# Redesigning a minibinder against a PaaI family thioesterase

The target is a PaaI family thioesterase from an Alphaproteobacteria bacterium: MTDQEILAVLQQRDLKFMQYLGGGIVGANKQRQEAVMVFEPGDDLCHSGNVIQGGFLTAMLDAAMAHAVMVASDMALTPPTLELKISFLKPGLPGPHRAVGRVVRMGKTVGFLEGELYNVDDELIAKSSATARLVPAAPAS

The starting binder: GVNFSSKGLNPSEELSQARILRAAEKLEKIYPDIQFNILALRRGDRVTFAVYLQNLKTDKEGFAYIRVPKDATDEEIARRLDKVVRKAL

Predicted starting complex, target first:
């Protein structure tokens, strides 16, 4: 599949959690093993002080890393997360966010993933690493 | 090429989408190696377009958020997109 064919398939998925985060995929690069996602969550995802709760930033990064596996594997694999570590570098404030997910290494049964989250001013606000199980995707109908 | 992703836009937001899409299609003809990927982000009564560009020849990338004001000309929209394209040249 081409990068644009993969992107089109991923954009057609109607995932309610993605809608809740106000987001979607905007870039797929199979050669780099990367996915670029954007999110603009609603105000209801903030805690006191107008700061996005860290668990929702984590969800953006986890989604981006999972999409990177689907991109890199030509849609052949889905990657349930085994472990996930997040470093929160700056507060997440309301506004658009860009998450870049990347495959670091694809083993036989386990993938090693990284993610970066950028705010509207293109500042890095969080980094992630993850391990995921590599599970064959169900065939498309 | 030009890829566009959006859901649930109202008629005013659809007009803004059509304007940025026309500008992207014109620039695609000028820059045939640039892939334009555009996604509409909605917040309240405003829409912001996330624009991800990939140079298919060099693999360089560009990214920006663009709003389309009601009084913006098609030329102004195209100039803003061209600025993003130049990051990927």
């Amino acid at each position: 599949m081409t990068d644009q064919e993969i992107l089109a398939v991923l954009q057609q998925r109607d995932l309610k959690f993605m809608q809740y985060l106000g987001g979607g995929i905007v870039g797929a690069n199979k050669q780099r093993q990367e996915a670029v996602m954007v999110f603009e969550p609603g105000d209801d995802l903030c805690h006191s002080g107008n700061v996005i709760q860290g668990g929702f930033l984590t969800a953006m990064l986890d989604a981006a890393m999972a999409h990177a596996v689907m991109v890199a594997s030509d849609m052949a694999l889905t990657p349930p997360t085994l472990e996930l570590k997040i470093s929160f570098l700056k507060p997440g404030l309301p506004g658009p966010h860009r998450a870049v997910g990347r495959v670091v290494r694809m083993g036989k049964t386990v993938g090693f993933l990284e993610g970066e989250l950028y705010n509207v001013d293109d500042e890095l606000i969080a980094k992630s690493s993850a391990t995921a199980r590599l599970v064959p995707a169900a065939p498309a109908s | 090429g030009v890829n566009f992703s959006s859901k649930g836009l109202n008629p005013s937001e659809e007009l803004s989408q059509a304007r940025i899409l026309r500008a992207a299609e014109k620039l695609e003809k000028i820059y045939p190696d640039i892939q334009f990927n555009i996604l509409a982000l909605r917040r309240g009564d405003r829409v912001t377009f996330a624009v991800y560009l990939q140079n298919l020849k060099t693999d360089k990338e560009g990214f920006a958020y663009i709003r389309v004001p009601k009084d913006a000309t098609d030329e102004e929209i195209a100039r803003r997109l061209d600025k993003v394209v130049r990051k990927a040249l």

All structures and binding outcomes here are computer predictions, not laboratory measurements.

## Design 1

The starting binder is the baseline. Its S5, A50 and Y65 touch target Q11, V38 and P96/V120, respectively. Does replacing S to A at position 5, A to V at 50 and Y to N at 65 leave binding intact?

No, predicted binding is impaired. Binder N65 keeps target P96 but loses V120, probably too small to span this nonpolar patch.

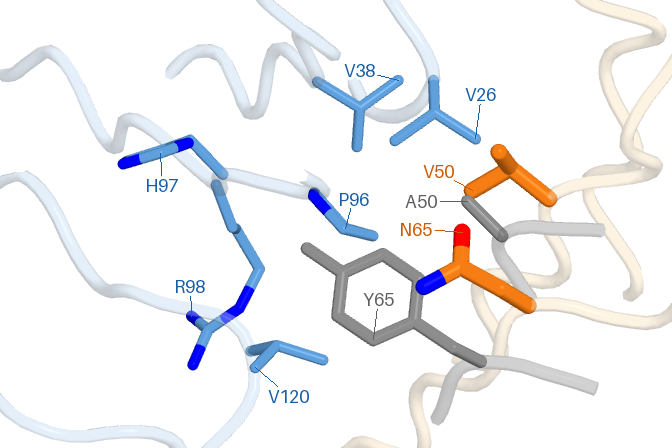
Y to N at 65 and A to V at 50 near target P96 and V38, with old side chains gray, new ones orange and target residues blue. Each close-up shows one of several predicted models, with close polar atoms joined by dashes; the discussion ignores those that don't recur across predictions.

## Design 2

Binder L41 lies against target V38–E40 and P96, R43 hydrogen-bonds to the E40/P41 backbone, and Q54 grazes N29. Is binding better with L to R at position 41, R to Y at 43 and Q to T at 54?

No, it is predicted to be far worse. Binder R41 reaches the target's G23 backbone but abandons leucine's packing, while Y43 loses arginine's hydrogen bonds. Both losses may matter.

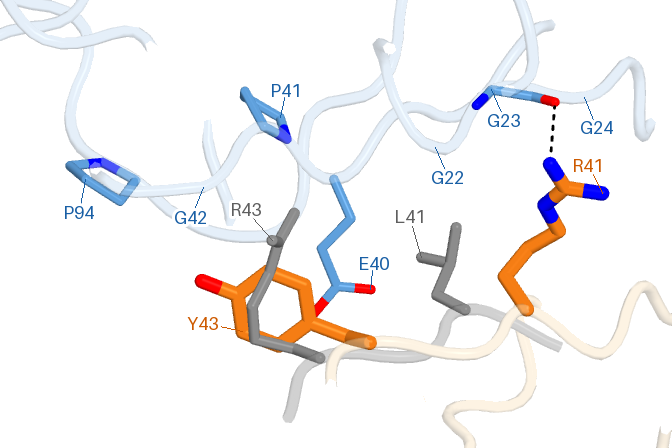
L to R at 41 and R to Y at 43 near target G23 and E40.

## Design 3

Binder Q35 hydrogen-bonds to target Q4, I38 brushes V26, and Y65 covers P96/V120. Does binding survive Q to E at position 35, I to T at 38 and Y to F at 65 intact?

No, modelled binding weakens. Binder F65 adds target V38, H97 and R98, but bonds lost at E35 and elsewhere may outweigh that.

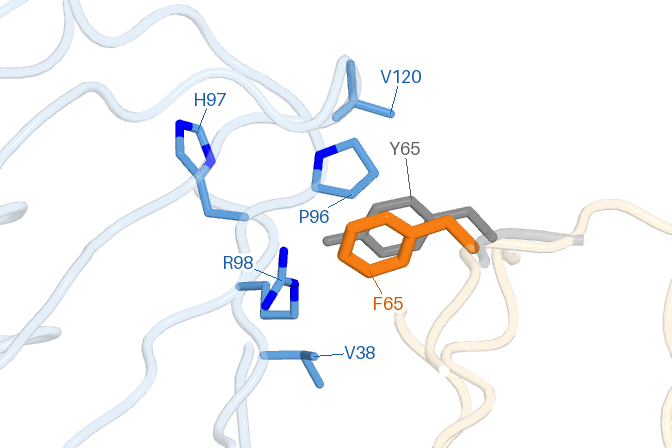
Y to F at 65 beside target V38, P96 and R98.

## Design 4

Binder I38 skims target V26, L39 covers G24/V26/V38, F63 meets V38/R98, and D45 has no steady partner. Do I to N at position 38, L to A at 39, D to G at 45 and F to Y at 63 compromise recognition?

Yes, severely in the prediction. Binder N38 and Y63 gain hydrogen bonds, but A39 hardly reaches the target, probably leaving a gap.

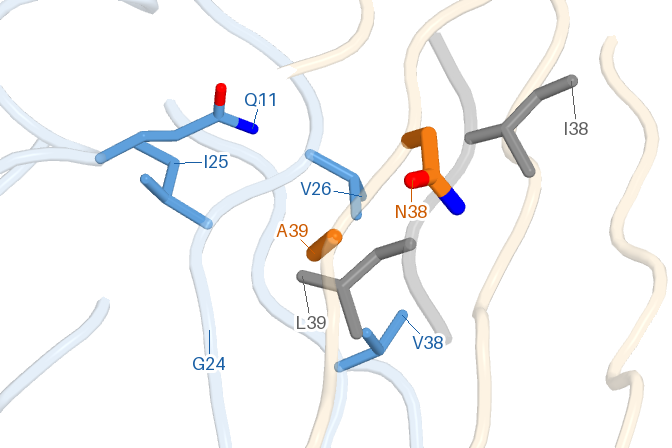
L to A at 39 and I to N at 38 near target Q11 and V26.

## Design 5

Binder K7 pairs with target D14, D59 with N29/R32, and F63 rests on V38/R98. Do K to L at position 7, D to Q at 59 and F to K at 63 leave binding intact?

No, computed binding declines. Salt bridges to target D14 and R32 go, and binder K63 puts a positive charge beside target R98, which likely repels it.

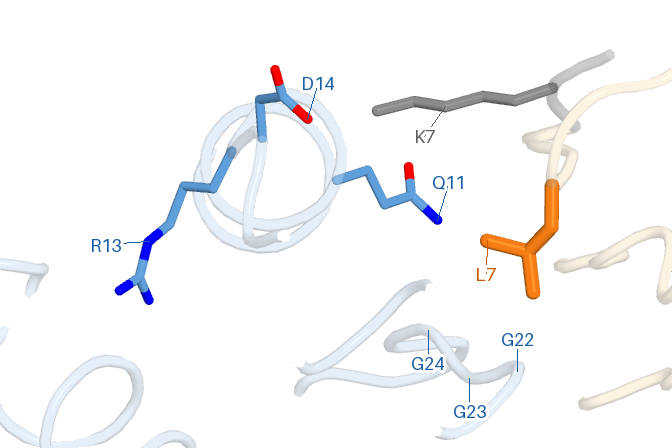
K to L at 7 near target D14, G22 and G23.

## Design 6

Binder N3 bonds to target Q11 and E61 to R32, while F63 and Y65 cover V38/R98 and P96/V120. Is binding better with N to L at position 3, E to R at 61, F to Q at 63 and Y to E at 65?

No, the prediction is much worse, with no reliable placement of the binder. Losing both rings and reversing a charge that faced target R32 are plausible causes.

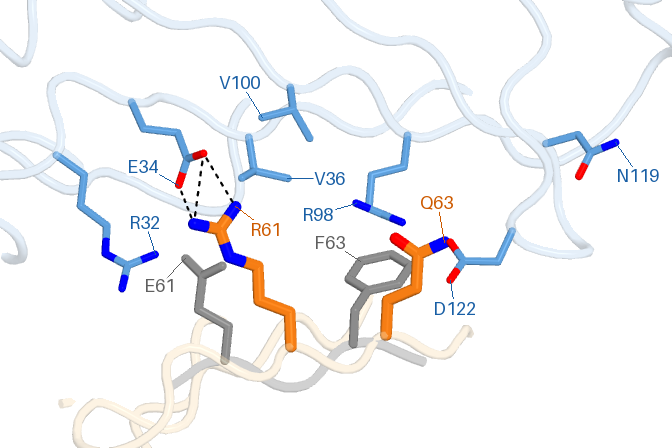
E to R at 61 and F to Q at 63, with target R32 and R98.

## Design 7

Binder N3 and Q35 hydrogen-bond to target Q11 and Q4, L39 covers G24/V26/V38, and Y65 meets P96/V120. Does binding survive N to M at position 3, Q to H at 35, L to M at 39 and Y to E at 65?

No, predicted binding falls sharply and the binder's position becomes uncertain. Burying glutamate against nonpolar target P96 could be costly, though no replacement is isolated.

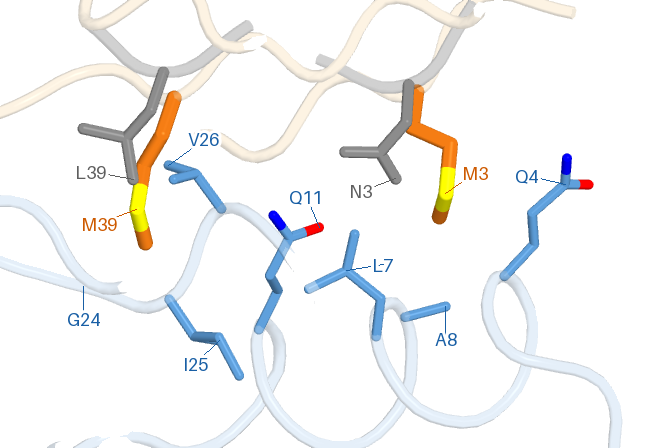
L to M at 39 and N to M at 3, with target V26 and Q11.

## Design 8

Binder N37 bonds to the target's V26 backbone, D59 to N29/R32, and F63 touches V38/R98. Do N to M at position 37, D to S at 59 and F to Q at 63 compromise recognition?

Yes, predicted recognition is badly compromised, with no dependable pose. Methionine cannot reproduce asparagine's hydrogen bond, which may compound the loss of a ring and a charge.

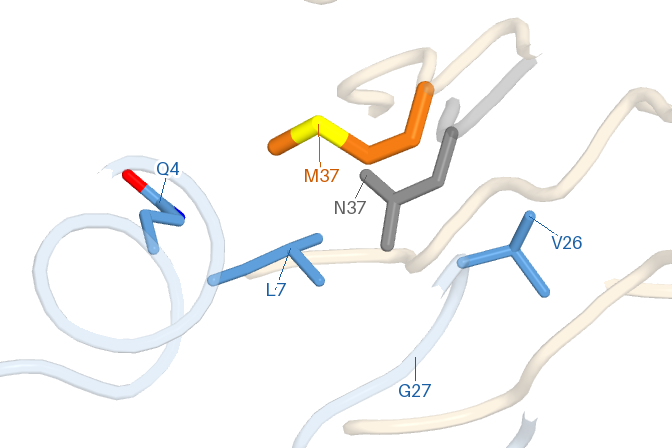
N to M at 37, with target L7 and V26.

## Design 9

Binder Q35 contacts target Q4, I38 grazes V26, D59 holds N29/R32, and F63 meets V38/R98. Do Q to M at position 35, I to T at 38, D to L at 59 and F to Y at 63 leave binding intact?

No, modelled binding is greatly impaired. Without a trustworthy pose, contacts cannot explain why.

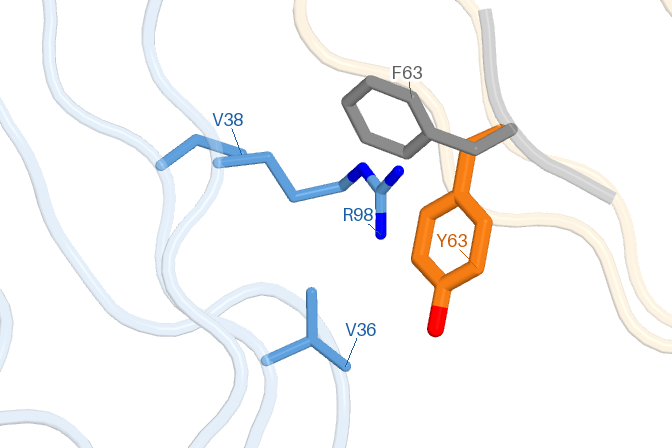
F to Y at 63, with target V38 and R98.

## Design 10

Binder K7 and E61 form salt bridges with target D14 and R32, and Y65 covers P96/V120. Is binding better with K to H at position 7, E to K at 61 and Y to R at 65?

No, it is computed to be far worse. Binder R65 pairs with target E40, but both original bridges vanish. Target R32 probably repels the new K61, which makes no lasting contact.

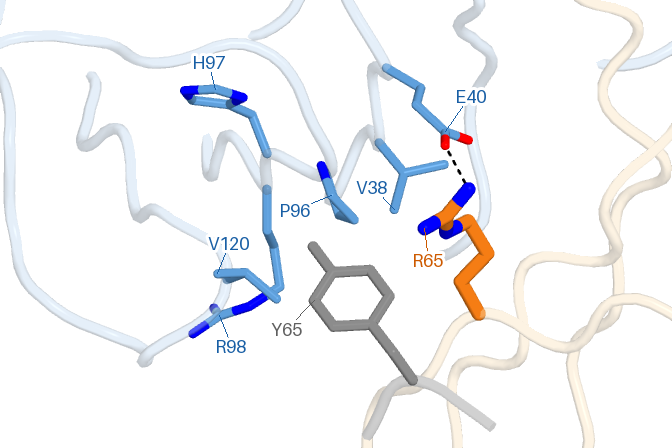
Y to R at 65 near target E40 and P96.

## Design 11

Binder I38 brushes target V26, L39 covers G24/V26/V38, L41 lies on V38–E40 and P96, and D59 holds N29/R32. Does binding survive I to L at position 38, L to I at 39, L to Q at 41 and D to A at 59?

No, it weakens greatly in the model. Binder I39 keeps leucine's partners, so likelier causes are Q41, which scarcely touches its patch, and A59, left with only backbone bonding.

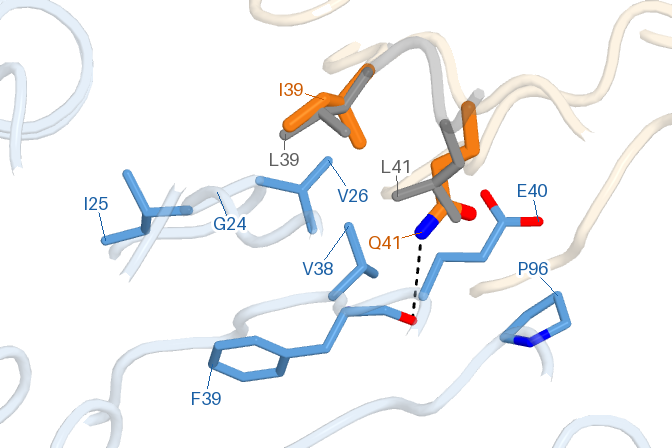
L to I at 39 and L to Q at 41 near target V26 and V38.

## Design 12

Binder A50 touches target V38, Q54 skims D3/A28/N29, and F63 rests on V38/R98. Do A to S at position 50, Q to A at 54 and F to R at 63 compromise recognition?

Yes, the predicted loss is large. Binder R63 pairs with target D122 but leaves V38 and sits beside R98, suggesting again that positive charge fits poorly here.

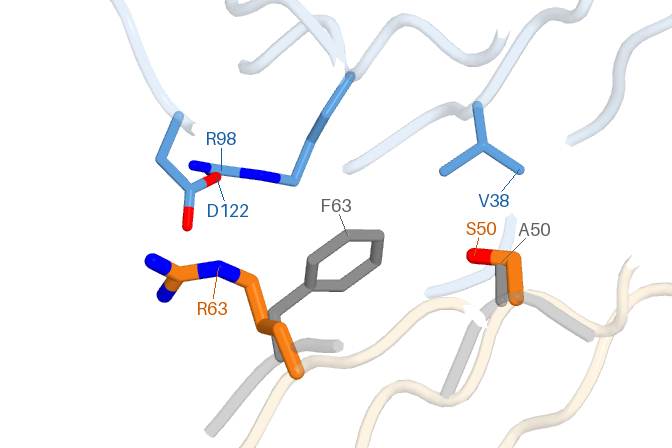
F to R at 63 and A to S at 50 near target V38, R98 and D122.

## Design 13

Binder K7 pairs with target D14, R43 with the E40/P41 backbone and D59 with N29/R32, while Y65 covers P96/V120. Do K to R at position 7, R to K at 43, D to S at 59 and Y to L at 65 leave binding intact?

No, predicted binding is heavily impaired. Binder K43 finds target D44, but S59 disengages, E61 loses target R32 and L65 loses V120. That end of the interface probably loosens.

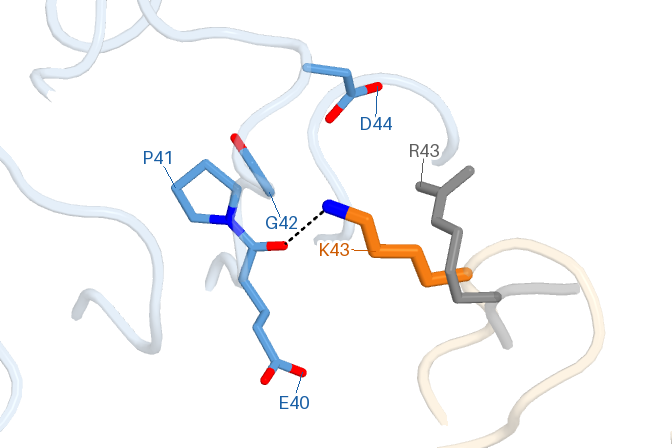
R to K at 43 near target E40 and D44, with the old binder laid onto the new pose.

## Design 14

Binder L39 covers target G24/V26/V38, R43 bonds to the E40/P41 backbone, and Y65 meets P96/V120. Is binding better with L to E at position 39, R to M at 43 and Y to F at 65?

No, it is predicted to be worse. Binder F65 again broadens its packing, but E39 presses a charge against the target's valines without a bonding partner, a likely penalty.

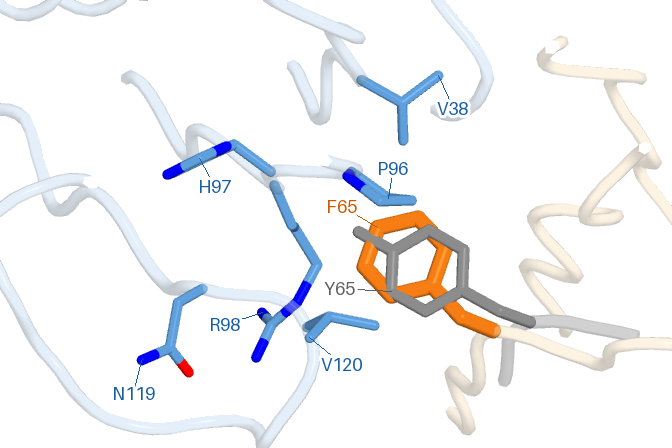
Y to F at 65 beside target V38, P96 and V120.

## Design 15

Binder L39 covers target G24/V26/V38, Q54 grazes D3/A28/N29, and D59 holds N29/R32. Does binding survive L to R at position 39, Q to M at 54 and D to F at 59?

Yes, predicted binding is about the same, and the baseline stays. Binder R39 bonds to the target's G23 backbone, M54 meets D3/N29, and F59 leans on Q31. These gains may offset the salt bridges lost to target R32 and D14.

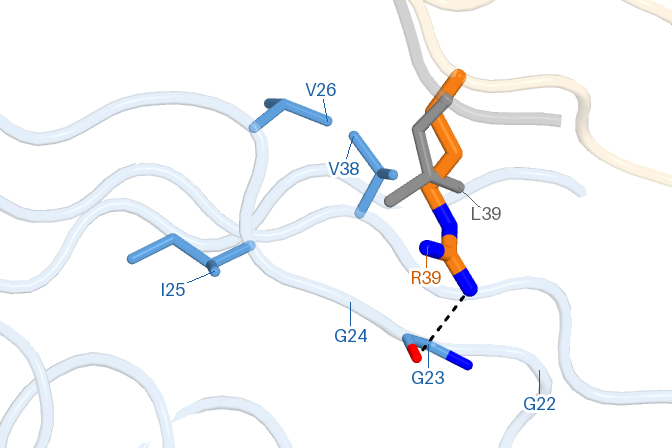
L to R at 39 near target G23 and V26.

## Design 16

Binder L39 covers target G24/V26/V38, R43 bonds to the E40/P41 backbone, and D59 holds N29/R32. Do L to Y at position 39, R to K at 43 and D to N at 59 compromise recognition?

No, predicted recognition improves, and all three enter the new baseline. Binder Y39 keeps leucine's packing and hydrogen-bonds to the target's G23/G24 backbone, which glycines leave accessible. Binder K43 pairs with target D43, and N59 bonds to target N29/Q31. Any of these may contribute.

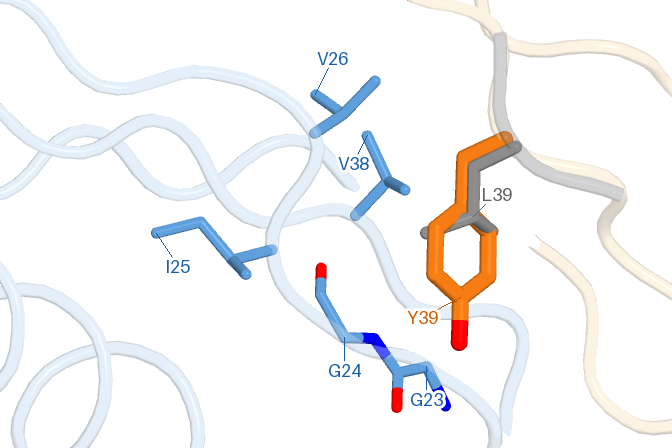
L to Y at 39 over target G23, G24 and V26.

## Design 17

Binder S5 touches target Q11 and Y65 covers P96/V120, while S6 and E13 lack steady partners. Do S to V at position 5, S to G at 6, E to Q at 13 and Y to F at 65 leave binding intact?

Yes, and predicted binding improves, so all four are kept. Binder V5 retains target Q11, G6 and Q13 remain unengaged, and F65 adds target V38, H97 and R98. Dropping the hydroxyl may let the ring settle closer, but it also appeared in two weaker designs and cannot take sole credit.

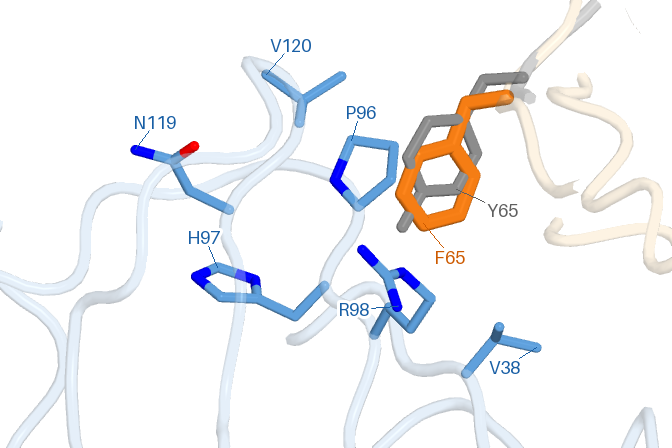
Y to F at 65 among target V38, P96, R98 and V120.

## What this target wants

Design 17 is the best overall: GVNFVGKGLNPSQELSQARILRAAEKLEKIYPDIQFNIYALRKGDRVTFAVYLQNLKTNKEGFAFIRVPKDATDEEIARRLDKVVRKAL

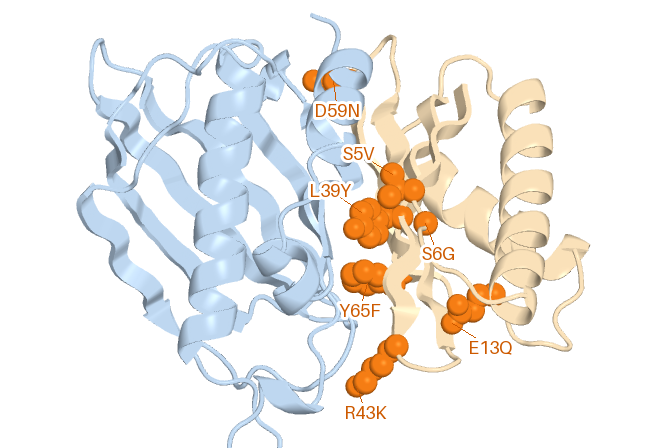
The final complex, with the target pale blue, the binder pale orange and changed side chains as orange spheres.

The predictions favor a binder sheet with a nonpolar center over target V26, V38 and P96. That center uses binder L41, A50, Y52 and rings at 63 and 65, both phenylalanine in the best design. At binder position 39, they favor tyrosine, which combines packing with hydrogen bonds to the target's glycine backbone.

Around the edge, they favor polar partners: binder N3 for target Q11, N37 for Q4, K43 for D43, N59 for N29/Q31 and E61 for R32.

They disfavor designs with positive charge at binder positions 61 or 63, polar residues at 41, alanine or glutamate at 39, or no ring at 65. Because replacements always came in groups, each preference is an inference.